The starting design is a 64-residue minibinder that lays two helices across a largely helical, hydrophobic face of a eukaryotic transmembrane protein.

Target sequence: MNPSIWFSIGGLSGAAAIGFGAFGGHGLQNRVKEAKMLENWKTASYYHLINSVALLLVPFSKYHHIAGPLLASGTLLFSGSLYAMVLTDNRKLGMITPIGGLAMMGGWAALGLGARLPPSFV

Starting design: DPLRFQLRFAINIVRSIIDANPDGDEAVRVRARVALTALEVAAREMDFPDEDIDEIEELLRRVQ

The predicted pose of the binder on its target:
Amino acid sequence: MNPSIWFSIGGLSGAAAIGFGAFGGHGLQNRVKEAKMLENWKTASYYHLINSVALLLVPFSKYHHIAGPLLASGTLLFSGSLYAMVLTDNRKLGMITPIGGLAMMGGWAALGLGARLPPSFV
Amino acid sequence: DPLRFQLRFAINIVRSIIDANPDGDEAVRVRARVALTALEVAAREMDFPDEDIDEIEELLRRVQ
Repeated sequence: MNPSIWFSIGGLSGAAAIGFGAFGGHGLQNRVKEAKMLENWKTASYYHLINSVALLLVPFSKYHHIAGPLLASGTLLFSGSLYAMVLTDNRKLGMITPIGGLAMMGGWAALGLGARLPPSFV
Repeated sequence: DPLRFQLRFAINIVRSIIDANPDGDEAVRVRARVALTALEVAAREMDFPDEDIDEIEELLRRVQ
């Protein structure tokens, strides 16, 4: 598989993360008054952004075929569940969040281990 | 702070890539610049210390 796909996914995801963060600071506060939910949205947008940066780096890792899917799925499950919980007020979605946390931890570990001896990359 | 840990971990990955590729071709330099720029945006958005931002900017100078 061409590892450069993860760079493209990371760039697009990063743009989305910035947009979701901006919404949290402006528009969301008109719909959502609970401070904890606003905090959850901010947390989701911050992890969304940092995981998107990690995806930009995946092509540099020899474990790109593990790191990419784990970071992408971890971001979707972690930040996605928090975003959805805030928008729907369905607190059961927070049960998915720890699974996303484990997936993104695995993705970061694979990224870091694969980058110690940088491969040739294109 | 777990977010700062992840940011610093990513900075260190980029540093190791740059150190291992001192004559890296244009594709390596462009991707490193994009990643470092995104890291700087994240650090500023999350209000991380200037020392983190200064480290990112030092690396940006190295890949120009």

The binder's first helix runs from the target's Tyr46 and Tyr47, past Ile50, Trp108 and Leu57, to Phe60. Its second helix returns alongside, touching the target's Phe60, Phe7, Val53, Leu49 and Tyr46. All structures and binding outcomes here come from computed predictions, not from measurement. Each variant makes one change to the binder and is compared with the baseline, the best design up to that point.

## Leu3 to Phe

Binder Leu3, early in the first helix, rests against the target's Tyr46 and Tyr47. With Phe here, predicted engagement of the target drops sharply. The ring still meets both tyrosines and binder Val34 reaches target Leu56, but binder Leu7 loses target Ile50. The larger side chain may push this end of the helix out of place.

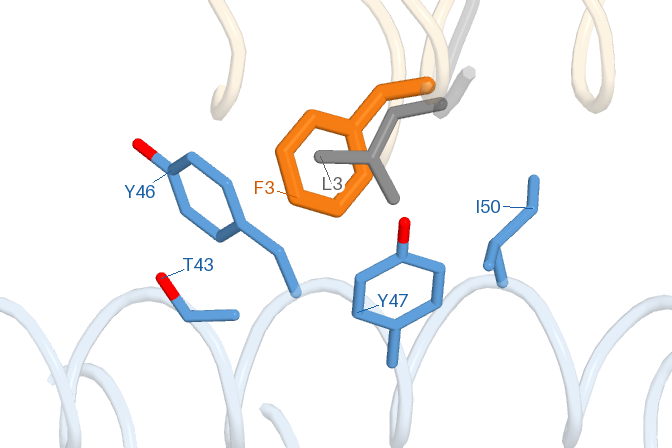
Leu3 to Phe beside target Tyr46, Tyr47 and Ile50, with the old side chain gray, the new one orange and target residues blue. These views use one predicted model apiece and draw its polar contacts as dashes; the description keeps to bonds found in a majority of the models.

## Glu45 to Tyr

Binder Glu45, in the second helix, makes a backbone hydrogen bond to target Tyr46. Against the baseline, the Tyr variant is predicted to lose on binding. It packs against target Tyr46 and Leu49, but the hydrogen bond disappears, and the added packing apparently does not compensate.

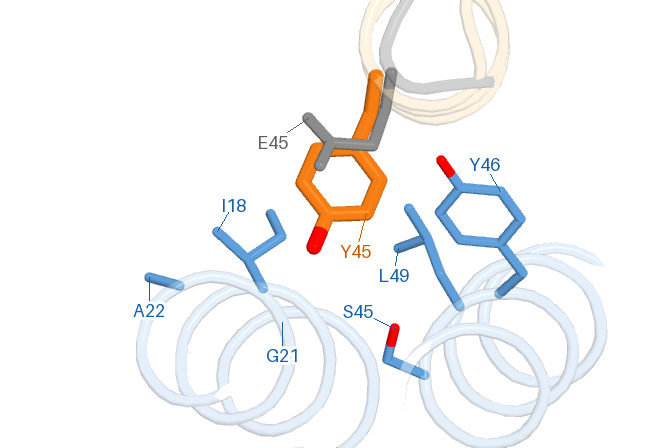
Glu45 to Tyr near target Tyr46 and Leu49.

## Met46 to Phe

Binder Met46, in the second helix, lies against target Tyr46. Changing it to Phe gives a much worse predicted binder. The model finds no reliable bound arrangement, so the new contacts are unknown. A rigid ring may not fit where flexible Met does.

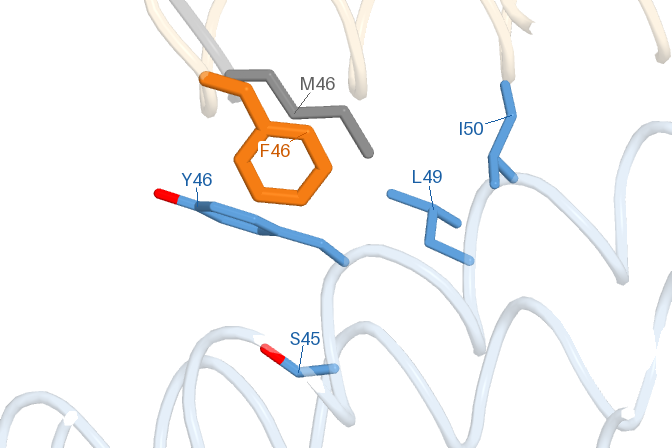
Met46 to Phe near target Tyr46, Leu49 and Ile50.

## Met46 to Ile

The same Met, touching target Tyr46, becomes Ile. This variant is expected to bind far worse. Ile keeps that contact, and binder Glu45 gains one with target Leu49, so the contacts do not explain the loss. Together with the Phe result, it suggests a need for a flexible, unbranched chain.

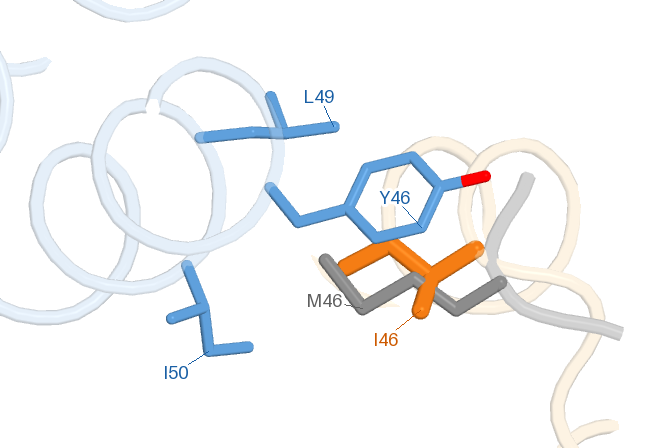
Met46 to Ile near target Tyr46, Leu49 and Ile50.

## Leu3 to Tyr

Binder Leu3, against target Tyr46 and Tyr47, now becomes Tyr. Modelled engagement weakens greatly. Both tyrosine contacts remain, and binder Val34 and Val41 reach target Leu56 and Ile18, respectively. As with Phe, binder Leu7 loses target Ile50, which points to ring bulk as the shared problem.

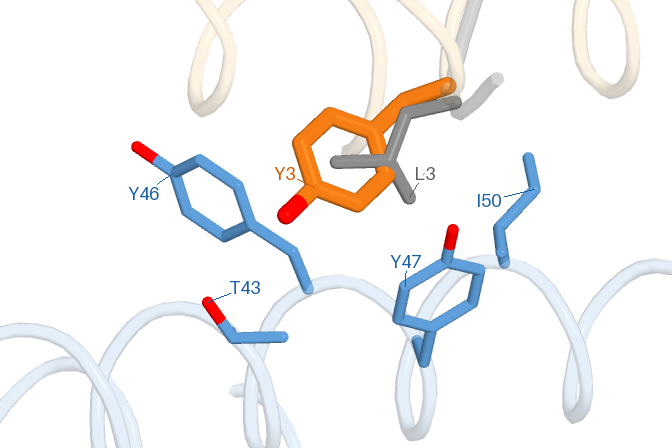
Leu3 to Tyr beside target Tyr46, Tyr47 and Ile50.

## Ala42 to Val

Binder Ala42, in the second helix, faces target Leu49. The Val variant is predicted to lose to the baseline by a wide margin. It touches target Ile50 as well as Leu49, but its branched side chain probably crowds a close approach between helices.

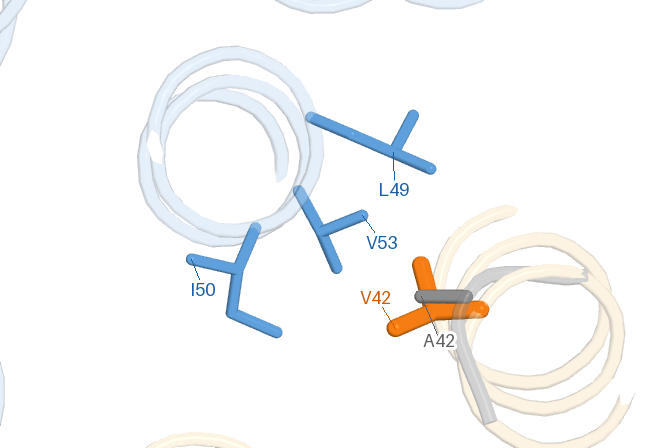
Ala42 to Val facing target Leu49, Ile50 and Val53.

## Val34 to Ile

Binder Val34, in the second helix, contacts target Phe7. Lengthening it to Ile yields a worse binder in the prediction. Ile touches the same ring and gains no new partner, so the contacts leave the decline unexplained.

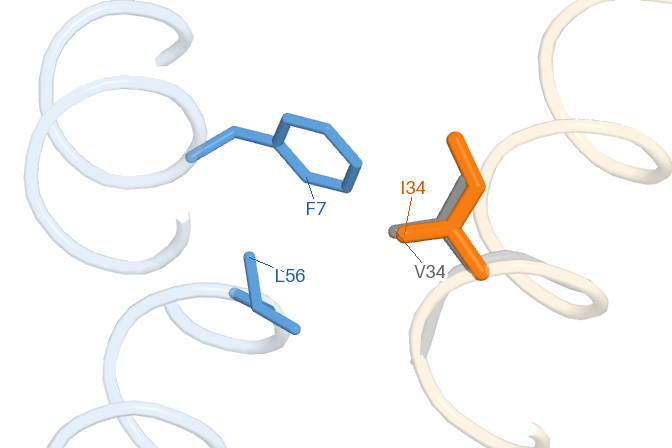
Val34 to Ile near target Phe7 and Leu56.

## Asn21 to Val

Binder Asn21 sits in the loop between the two helices, with no stable target contact. The Val variant is expected to bind less well. Val also lacks a steady partner, although binder Val28 now meets target Phe60. Asn often stabilizes turns, so the cost may lie in the binder's own shape.

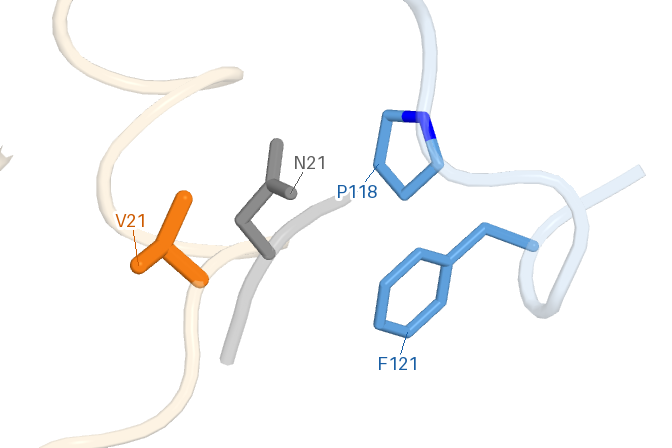
Asn21 to Val, shown with target Pro118 and Phe121.

## Leu7 to Tyr

Binder Leu7, in the first helix, packs against target Ile50. With Tyr, computed engagement falls steeply. Tyr keeps that contact, while binder Leu3 gains target Ile50 and binder Phe9 gains target Leu117 and Phe121. Binder Gln6 and Ile13 lose target Ile50 and Ala115, respectively, suggesting that the ring shifts the whole helix.

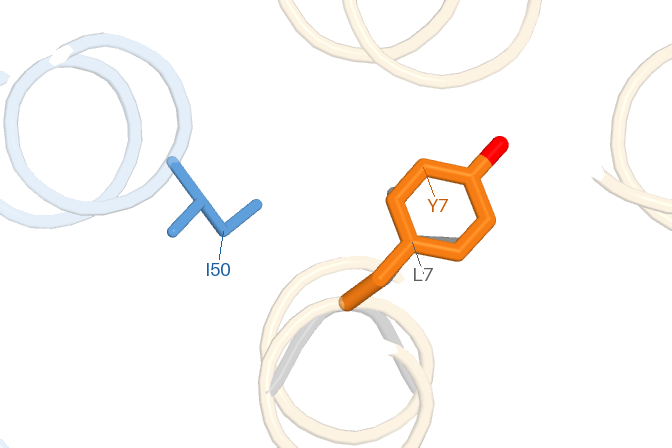
Leu7 to Tyr beside target Ile50.

## Phe9 to Ile

Binder Phe9, in the first helix, covers target Trp108 and Gly112. The Ile variant is predicted to roughly tie the baseline, and Phe is retained. Ile touches only Trp108, so the Gly112 contact seems to contribute little.

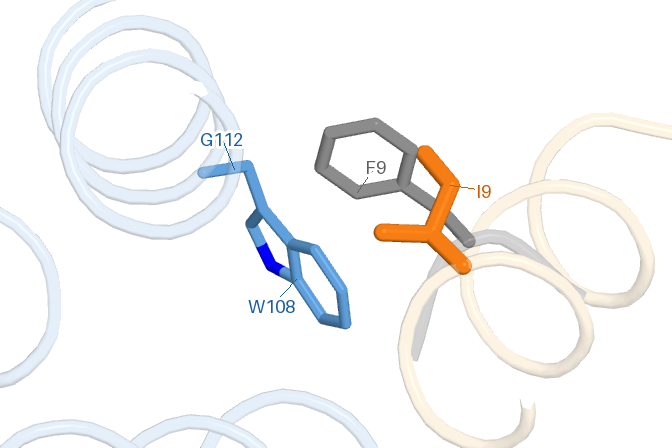
Phe9 to Ile beside target Trp108 and Gly112.

## Ile17 to Val

Binder Ile17, late in the first helix, leans on target Phe60. Shortening it to Val gives a better predicted binder, which becomes the baseline. Val keeps Phe60, while binder Leu3 gains target Ile50 and binder Met46 gains target Leu49. Removing one methyl group may let the binder settle closer at its far end.

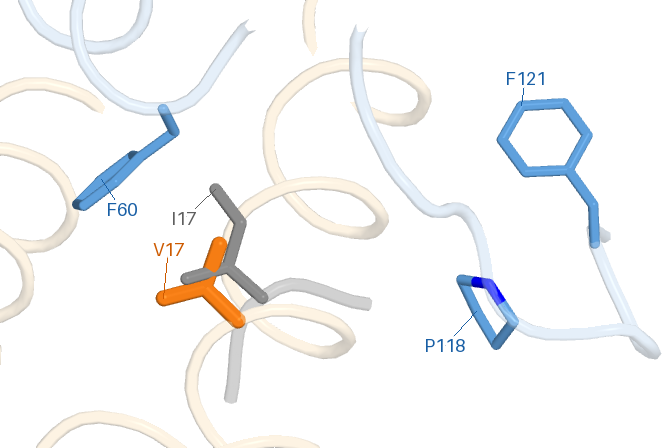
Ile17 to Val near target Phe60, Pro118 and Phe121.

## Arg31 to Leu

Binder Arg31, in the second helix, lies against target Phe7. The Leu variant is expected to bind much worse. Its placement on the target is too uncertain to read contacts from. Arg's reach and positive charge can both suit an aromatic ring, and Leu may miss either.

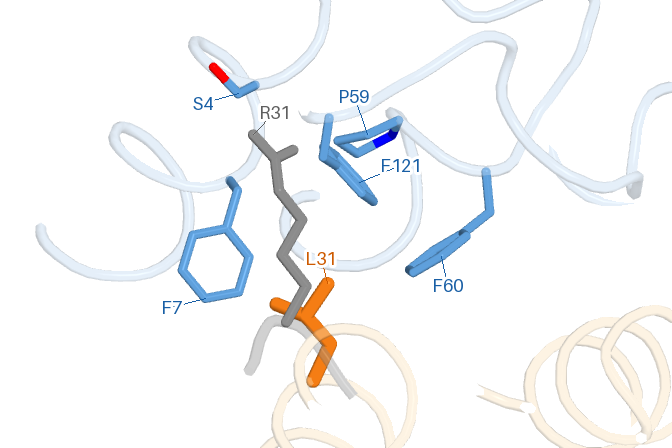
Arg31 to Leu near target Phe7, Pro59 and Phe60.

## Leu39 to Lys

Binder Leu39, in the second helix, packs against target Val53. With Lys, predicted engagement declines severely. No dependable bound structure emerges, plausibly because a charge is costly to bury against this nonpolar patch.

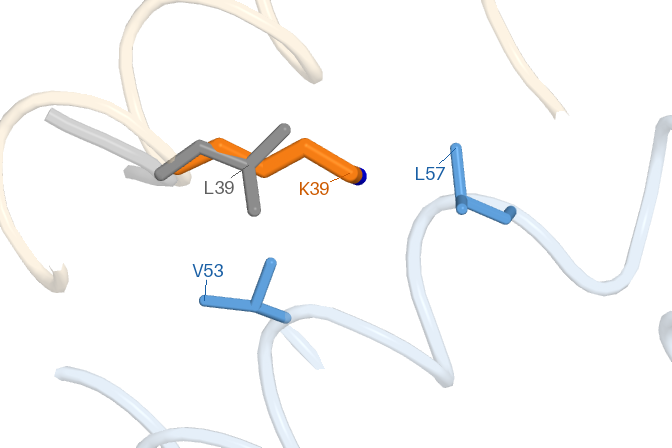
Leu39 to Lys near target Val53 and Leu57.

## Gln6 to Val

Binder Gln6, in the first helix, touches target Ile50 and Trp108. Against the baseline, the Val variant is predicted to lose heavily. Both contacts persist and binder Ala35 reaches target Leu56, but binder Met46 loses target Leu49. Short, branched Val may seat the binder differently, or support the helix less well than Gln.

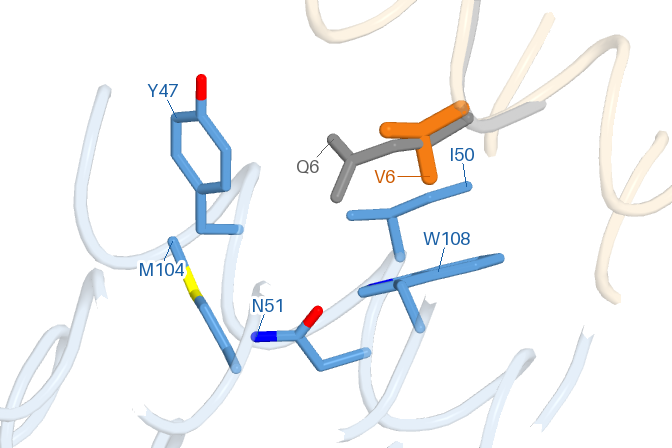
Gln6 to Val near target Ile50 and Trp108.

## Ala32 to Leu

Binder Ala32, in the second helix, only grazes target Phe60. Leu here makes a better binder in the model and is carried forward. It packs properly against the ring, probably covering hydrophobic surface that Ala is too short to reach.

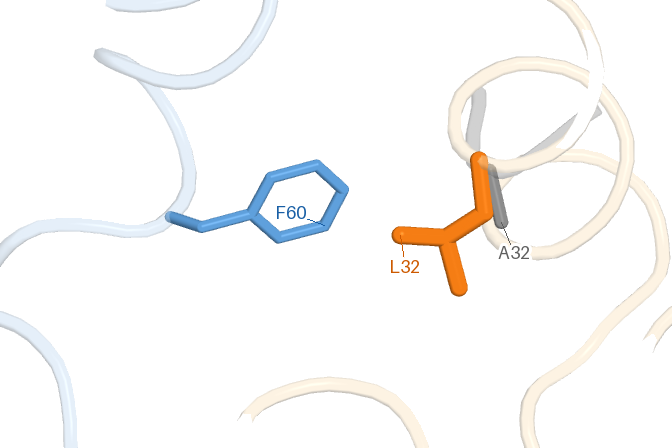
Ala32 to Leu beside target Phe60.

## Ala10 to Leu

Binder Ala10, midway along the first helix, touches target Trp108. The Leu variant is expected to bind better and becomes the baseline. Leu reaches target Ile50, Val53, Ala54 and Leu57 while keeping Trp108, apparently filling a nonpolar hollow. Binder Gln6 gives up target Ile50, but binder Ala35, Ala38 and Val41 gain target Leu57, Val53 and Ile18, respectively.

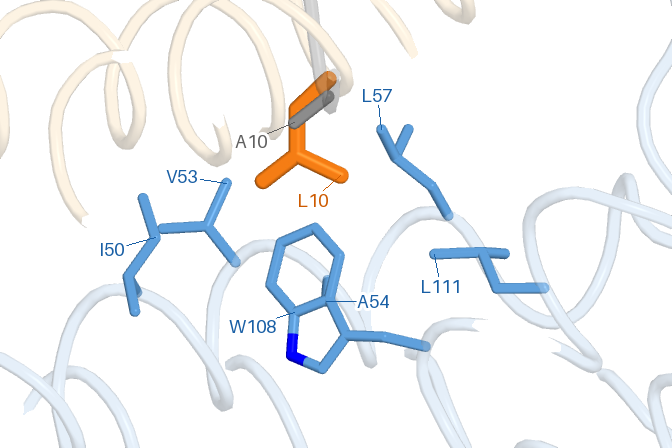
Ala10 to Leu among target Ile50, Val53, Ala54, Leu57 and Trp108.

## Phe9 to Leu

Binder Phe9, still over target Trp108 and Gly112, becomes Leu. Predicted engagement is essentially unchanged, and Phe stays. Like Ile, Leu touches only Trp108, again suggesting that a ring is optional here.

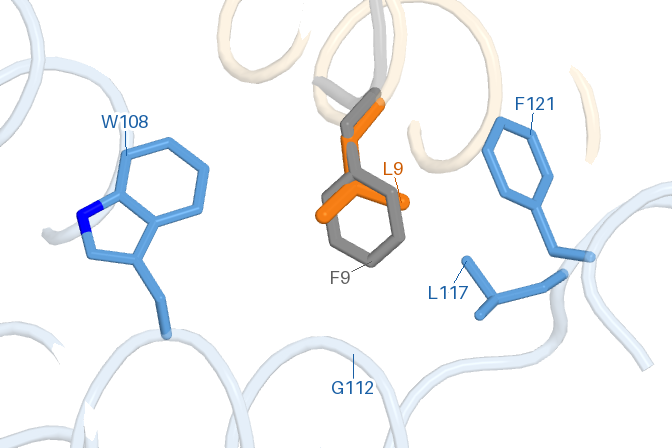
Phe9 to Leu beside target Trp108 and Gly112.

## Ala38 to Ser

Binder Ala38, in the second helix, sits against target Val53. The Ser variant is predicted to bind about as well as the baseline, so Ala is kept. Ser preserves the contact, probably because it is nearly as small.

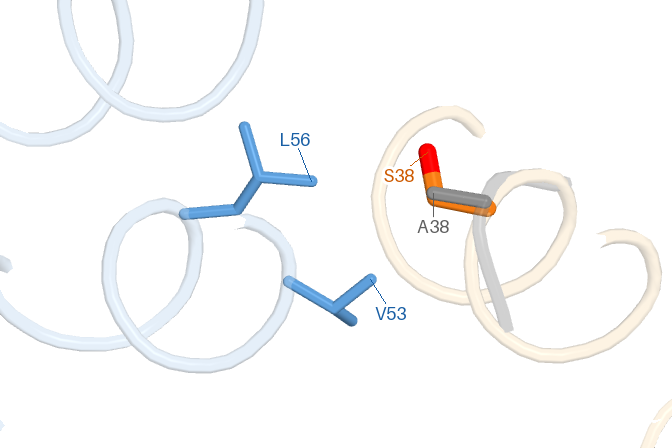
Ala38 to Ser near target Val53 and Leu56.

## The final design

The best design combines Ile17 to Val, Ala32 to Leu and Ala10 to Leu. It is predicted to bind far better than the start, with a confidently modelled interface.

Final sequence: DPLRFQLRFLINIVRSVIDANPDGDEAVRVRLRVALTALEVAAREMDFPDEDIDEIEELLRRVQ

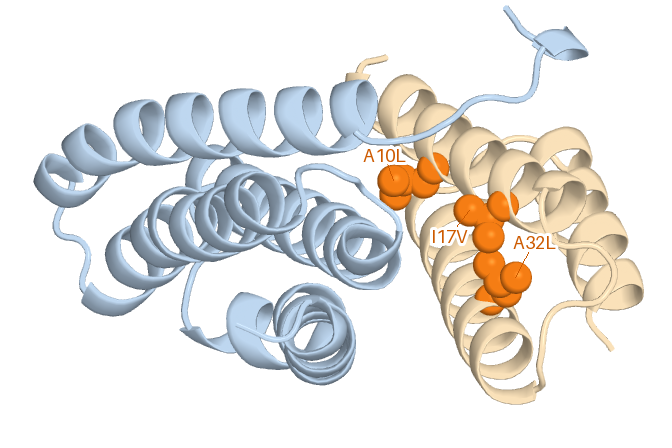
The final complex, with the target pale blue, the binder pale orange and the changed side chains as orange spheres.

## What the target wants from a binder

The predictions favor closely fitted aliphatic side chains. Binder Leu10 occupies the central site between target Ile50, Val53, Ala54, Leu57 and Trp108, flanked by binder Leu7, Ile13, Val14 and Leu39. Target Phe60 is best served by the shorter Val at binder position 17 and the longer Leu at 32.

At the binder's other contacts, the predictions favor Leu3 and flexible Met46 against target Tyr46, Arg31 and Val34 against target Phe7, Gln6 against target Trp108, and small Ala42 against target Leu49. Binder Glu45 retains its backbone hydrogen bond to target Tyr46, and Asn21 is preferred to Val in the binder's loop. Binder position 9 accepts Phe, Ile or Leu, and position 38 accepts Ala or Ser.

The changes to avoid in the binder are aromatic rings at 3, 7, 45 and 46, short branched side chains at 6, 42 and 46, Leu at 31 and Lys at 39. Added hydrophobic bulk appears to help only where the target leaves room for it.